Shaping a Minibinder Against a LamB/YcsF Family Protein

The starting design was a 63-residue minibinder that laid its single strand between two strands of an Actinomycetes LamB/YcsF family protein.

Target: MGINSVAVVADLGESFGNYTIGGDDALLGLVTASNIACGFHAGDPRVMDKTVADCVERGIELGAHPGYPDLVGFGRRLIEASEEEIRTDVLYQLGALDAFARVHGGTITHVAPHGRMGSIAQTDAKHARAITDAIAAYNKDYVVICQRGLLAEESRKRGLEVGYVFL

Starting binder: MKFKISPDIPDDADDILGSLGISIAVVNPSDEELDEAEKIQKKYKNDPNAIVKILEAVLKLFS

In silico complex, binder last:
């Protein structure tokens, strides 16, 4: 009989350049897990490095928050992409965040696709396959955080654990 | 992945949480638990205190 795991999760690390986005200082005191922007929809290398360090210091679980390469649209607009483009974009973002995790002595535990990439993967088989292919190839221990739909189904079929997100 | 439960959400958290991108993630719920959590989310979707009410009810469901 399995034991459920439950987390209060925040989207973190969405500042970039000279722009401050979100309320990371307040959120770091409230949550047990994080979805950290990987530099495509938001974030940049300086922000990623600091955000990961802050989470590790507080024992907050690290999650990748990959999205479309759409800083202007915050990854919320649909971008027409091939299955290969989606897979490699996700893989790139996983590796980028993982480098910061390793340097700070932390471990990524989950992947939560951001914005339109995440929502379309509920109903679009191309996105569901591409995202699961990237995660499964990189690290099968990562939990896929999503809503009910094709991404959840494909993840389970590939042997990945699924966490369901609410709010 | 191991999540820790954080049950202490302030009563006035809706203003803070609504602006800040917070959510609940639940790993490996049963189909019945998932259905109930989705009903809770739908029930409070238009409530002025939706975020706090959904957080409290979903956390209680899985506690």
């Amino acid at each position: 009989m399995g034991i459920n795991s439950v987390a209060v999760v925040a989207d973190l690390g969405e500042s970039f350049g000279n722009y401050t986005i979100g309320g990371d200082d307040a959120l770091l005191g409230l949550v047990t897990a994080s979805n950290i922007a990987c530099g495509f929809h938001a974030g940049d290398p300086r922000v990623m490095d600091k955000t990961v360090a802050d989470c590790v210091e507080r024992g907050i679980e690290l999650g990748a928050h990959p999205g479309y390469p759409d800083l202007v649209g915050f990854g919320r607009r649909l971008i027409e992409a091939s299955e290969e483009e989606i897979r490699t974009d996700v893989l790139y973002q996983l590796g980028a965040l993982d480098a910061f995790a390793r340097v700070h002595g932390g471990t990524i535990t989950h992947v939560a696709p951001h914005g339109r990439m995440g929502s379309i993967a509920q109903t679009d088989a191309k996105h569901a396959r591409a995202i699961t292919d990237a995660i499964a190839a990189y690290n099968k221990d990562y939990v896929v955080i999503c809503q009910r739909g094709l991404l959840a189904e494909e993840s389970r079929k590939r042997g990945l654990e699924v966490g369901y997100v609410f709010l | 992945m191991k999540f820790k439960i954080s049950p202490d959400i302030p009563d006035d958290a809706d203003d803070i949480l609504g602006s800040l991108g917070i959510s609940i993630a639940v790993v490996n719920p049963s189909d019945e638990e998932l259905d109930e959590a989705e009903k809770i989310q739908k029930k409070y979707k238009n409530d002025p205190n939706a975020i706090v009410k959904i957080l409290e009810a979903v956390l209680k469901l899985f506690s």

Binder residues 23–27 formed backbone hydrogen bonds with target S5, A7 and V9 on one side and Y164 and F166 on the other. The first helix rested against target L27, the second against R148 and F166, and the third against V6, V8 and L167. All structures and binding effects here were computed and would need confirming by experiment. Mutations always refer to the binder.

Incorporating N28Q+E38A was predicted to reduce affinity. In the loop after the strand, glutamine lost the hydrogen bond that asparagine had made to target E161. In the second helix, alanine gave up a salt bridge to target R148. Either loss could have been responsible.

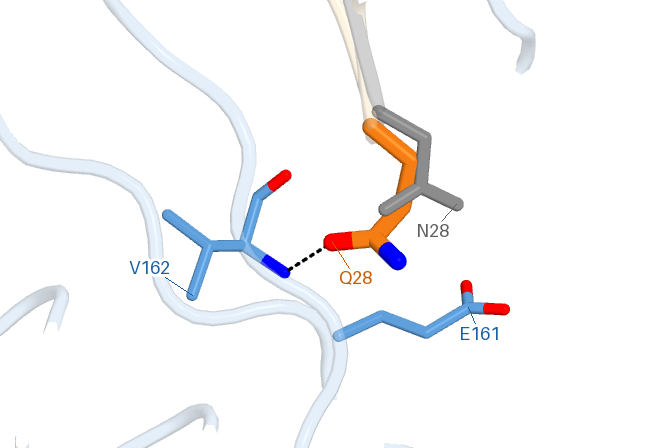
N28Q beside target E161 and V162, with the old side chain gray, the new one orange and target residues blue. Throughout, dashed lines are the polar contacts of just the one model drawn; the text goes by what most predictions agree on, which may be fewer bonds.

Engineered into the starting design, I24Y+P29L+L59Y loosened modelled binding, and no reliable pose emerged. I24 had paired with target F166, P29 had touched Y164, and L59 had met V8. The bulky tyrosines may have crowded the strand and third helix.

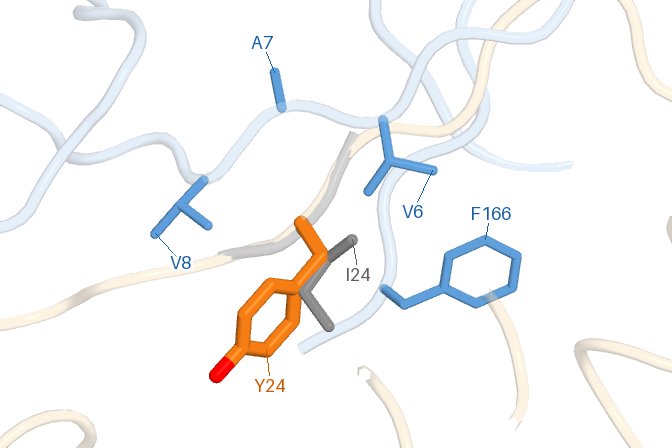
I24Y with target V6, A7, V8 and F166.

N28Y+E33F+I51M left the predicted hold on the target looser, again without a trustworthy pose. N28 had bonded to target E161 and V162, I51 had rested on L167, and E33 had lacked a stable partner. With the placement uncertain, no cause could be assigned.

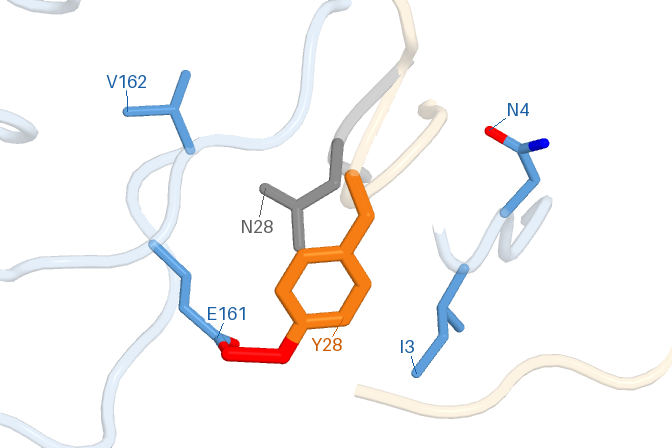
N28Y with target I3, N4, E161 and V162.

Versus the starting design, I22A+V58I was predicted to bind better, and it became the running best. Just before the strand, alanine traded contact with target V8 and V31 for light touches around V9. In the third helix, the larger I58 began to graze target V6 and F166. Binder A13, I16 and L17 now met target L30, suggesting that a smaller residue 22 let the first helix settle closer.

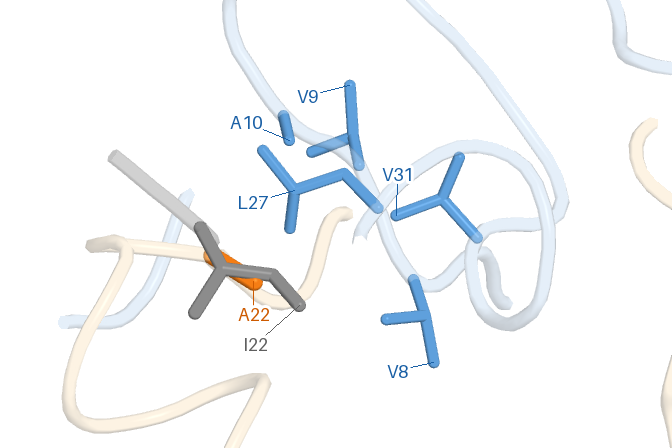
I22A with target V8, V9, A10, L27 and V31.

The computed effect of F3N+P29L on target engagement was an improvement, and both mutations were kept. Asparagine abandoned the phenylalanine's contacts, including target A7, H110 and I145. Leucine extended loop position 29 from target Y164 to F166 as well. This nonpolar contact with both rings plausibly helped, though its contribution was not isolated.

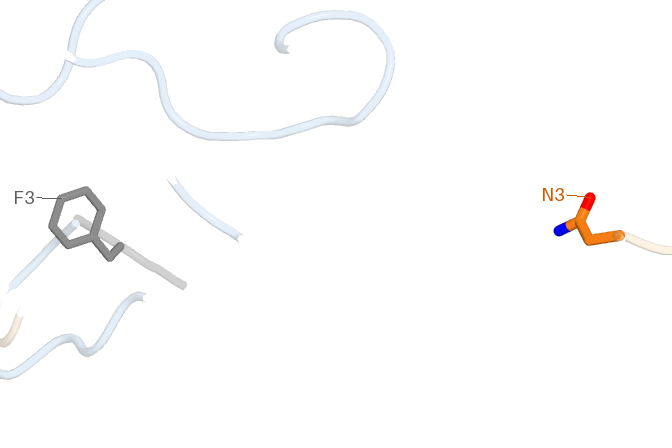
F3N, with the old binder laid onto the new pose and no target residue near enough to draw.

Incorporating L20M+L29I+D35E lowered predicted affinity. Methionine added target A26 to the first helix's contacts, but isoleucine, which branches closer to the backbone, lost F166. The longer E35 only brushed target R148, where aspartate had formed a salt bridge. Shape and reach seemed to matter even with the chemistry conserved.

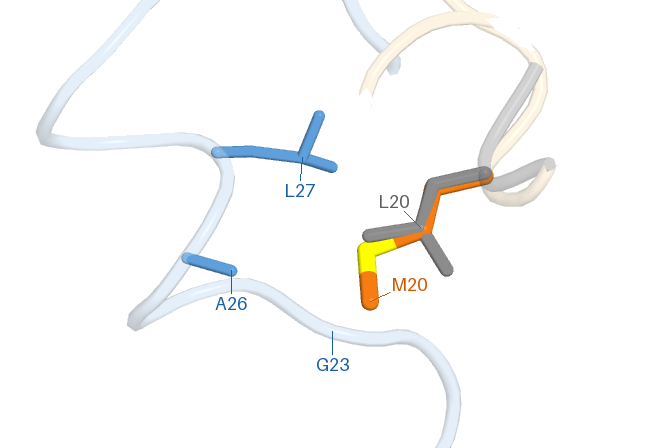
L20M with target G23, A26 and L27.

In the running best, S23T+A25V roughly preserved modelled binding and was not adopted. Both strand residues kept their backbone pairing. Threonine exchanged a hydrogen bond to the backbone of target L167 for contact with V165 and L167, while valine nestled among V9, I145, G163 and V165. The extra packing may merely have offset the lost bond.

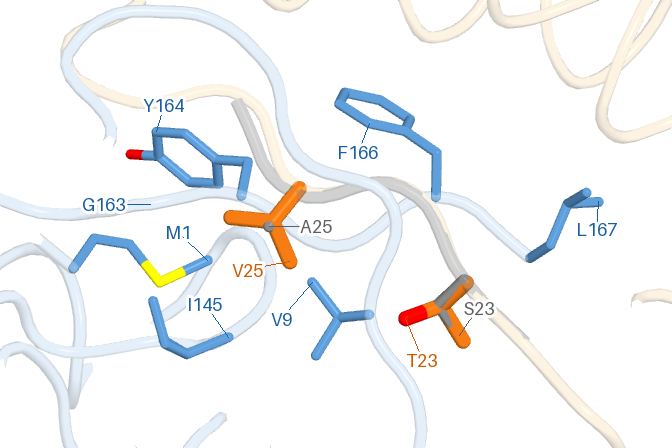
A25V and S23T with target residues including V9, I145, G163 and L167.

A22T+S23T+Q41F left the predicted hold far looser. T22 brushed target L27 and V31, and T23 again lacked the bond to L167. In the second helix, phenylalanine kept contact with target F166 but could not replace glutamine's hydrogen bond to the L167 backbone. Binder I24 also lost its pairing with target F166. Since S23T had been tolerated alongside A25V, the other mutations or the combination were likelier causes.

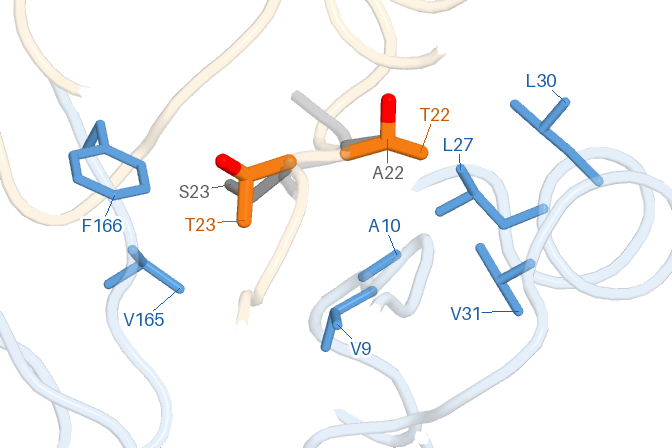
S23T and A22T with target residues including V9, L27, V31 and V165.

Versus the running best, S6L+A13S+N28G was expected to bind better, and it was carried forward. Position 6 had no lasting target contact before or after, and serine weakened the contact of position 13 with target L30. Glycine gave up a backbone bond to target V162 and lay lightly against G2, I3 and N4, while binder V27 gained E161. Glycine's flexibility may have eased the strand's exit, but the contacts did not clearly explain the gain.

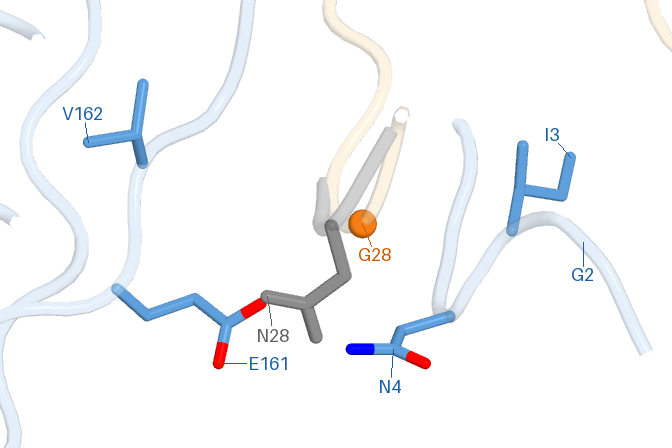
N28G with target G2, I3, N4, E161 and V162.

The predicted effect of I9V+S23V was reduced engagement. Loop residue 9 gained only a faint touch on target L30. V23 lay against target V9 and V165 but had no hydroxyl to bond with L167, and binder I51 lost contact with that residue too. A weaker grip on the target's chain end was a possible cause.

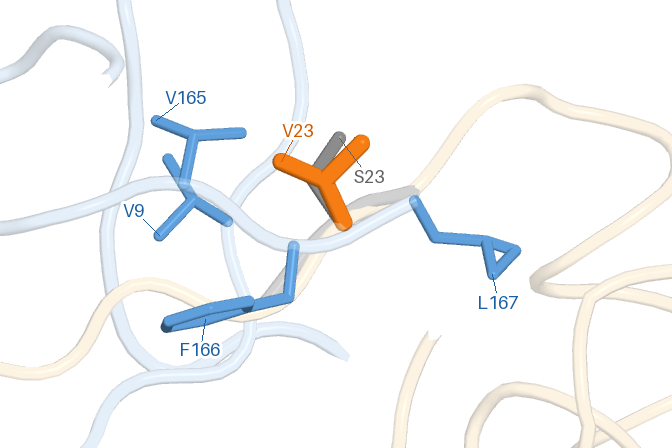
S23V with target V9, V165, F166 and L167.

Incorporating N3H+D47E left predicted affinity about the same, and the running best stood. Histidine grazed target V6 and E61 in addition to S5, while position 47 still had no steady partner. Both loop sites appeared peripheral.

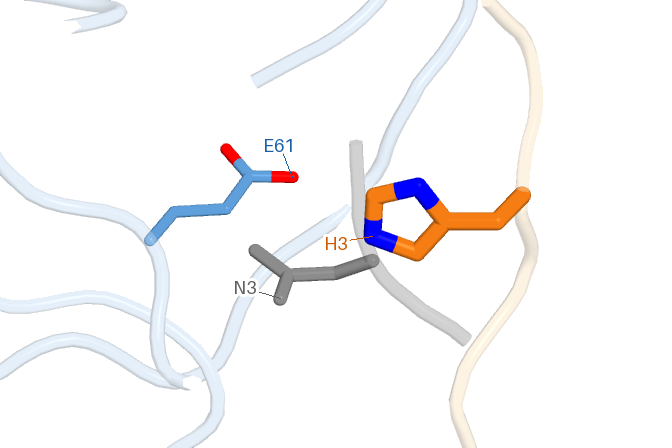
N3H near target E61, with the old binder laid onto the new pose.

Engineered into the running best, V27Y+I58D+F62I loosened modelled binding. Tyrosine reached target A7 and I145 but lost a backbone bond to N4. Aspartate withdrew position 58 from target F166 and put a charge near nonpolar V6, probably at a cost. Residue 62 moved from target I3 to N4, S5 and V6, and binder I24 lost its pairing with F166.

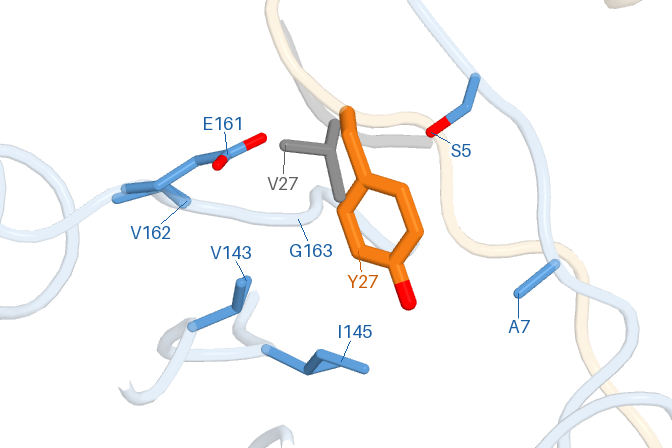
V27Y with target residues including S5, A7, V143 and I145.

K2P+L17H+S23Y left the computed hold far looser, and the pose shifted. Proline lost a faint contact with target E61, and the more polar H17 no longer rested on L30. Tyrosine bonded to target N35 in place of L167. Binder L20 also left target L27, suggesting that the first helix had lost its nonpolar footing.

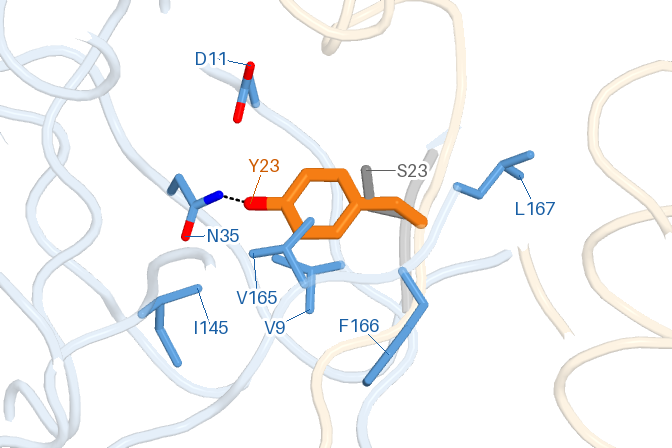
S23Y with target residues including V9, N35, V165 and L167.

Versus the running best, V26W+L29F was predicted to bind far worse. Tryptophan kept the strand's pairing with target Y164 but lost I3. Phenylalanine left target I3, Y164 and F166 for N4 and V6. Binder I58 and L59 also lost their target contacts, as though the rings had overfilled the space and displaced the third helix.

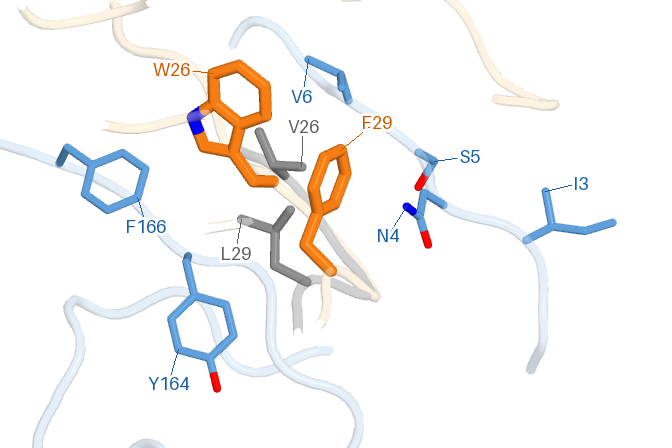
V26W and L29F with target I3, N4, S5, V6, Y164 and F166.

The modelled effect of E33R+A50E was weaker engagement. In the second helix, arginine lost a slight touch on target G2. In the third, glutamate made fuller contact with target L167 than alanine had. A charge beside that leucine may have been unfavorable, although the contacts gave no clear answer.

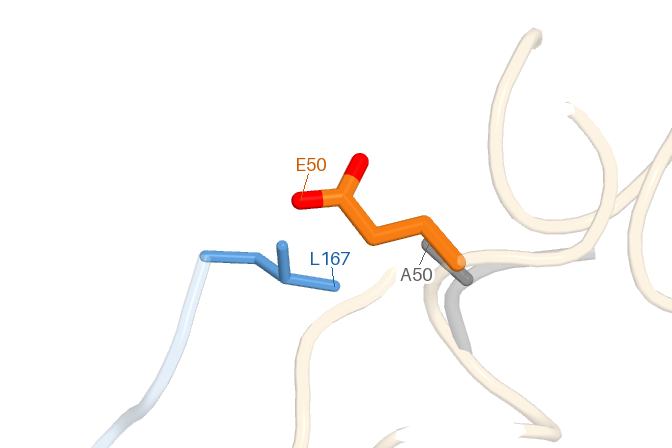
A50E beside target L167.

Incorporating V27N+I54Y was expected to reduce affinity. Asparagine added a hydrogen bond to target S5 but lost the backbone bond to N4 and valine's fit against V143, E161 and G163. In the third helix, Y54 spread from target L167 onto F166, which binder I58 then lost. The new contacts apparently did not repay the old ones.

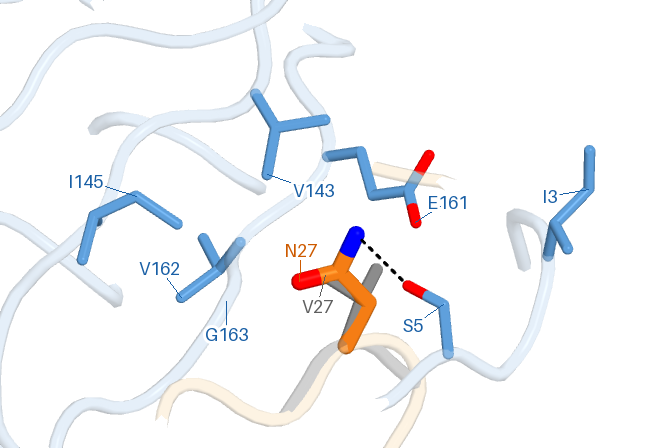
V27N with target residues including S5, V143, E161 and G163.

The best design overall combined F3N+S6L+A13S+I22A+N28G+P29L+V58I. It was predicted to bind far better than the start, with a confidently modelled interface.

Final binder: MKNKILPDIPDDSDDILGSLGASIAVVGLSDEELDEAEKIQKKYKNDPNAIVKILEAILKLFS

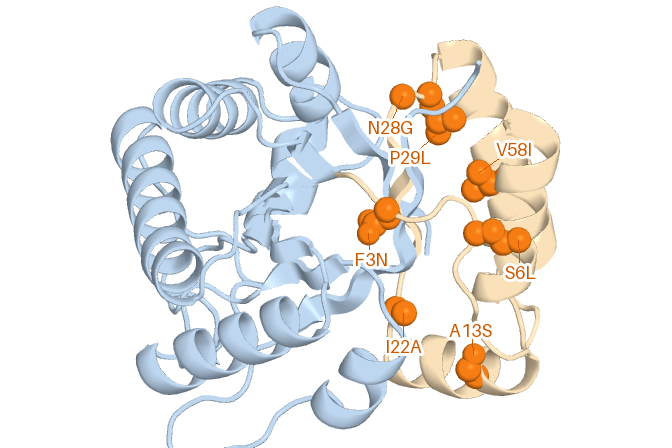
The final complex, with the target pale blue, the binder pale orange and side chains that differ from the start as orange spheres.

The predictions favored a binder whose residues 23–27 paired with both target strands, with serine at 23, a small residue at 25 and valines at 26 and 27. Small residues flanked this strand at 22 and 28. Aliphatic side chains covered the nonpolar surface: binder I16, L17 and L20 against target L27 and L30; L29, L34 and I58 around F166; and I51 and I54 against L167. Binder D35 and E38 supplied acidic partners for target R148, while S23 and Q41 bonded to the L167 backbone.

Because mutations came in groups, these preferences remained inferences. The predictions argued against aromatic rings in or just after the strand, polar replacements at 17, 27 or 58, and disturbing the salt bridges to target R148.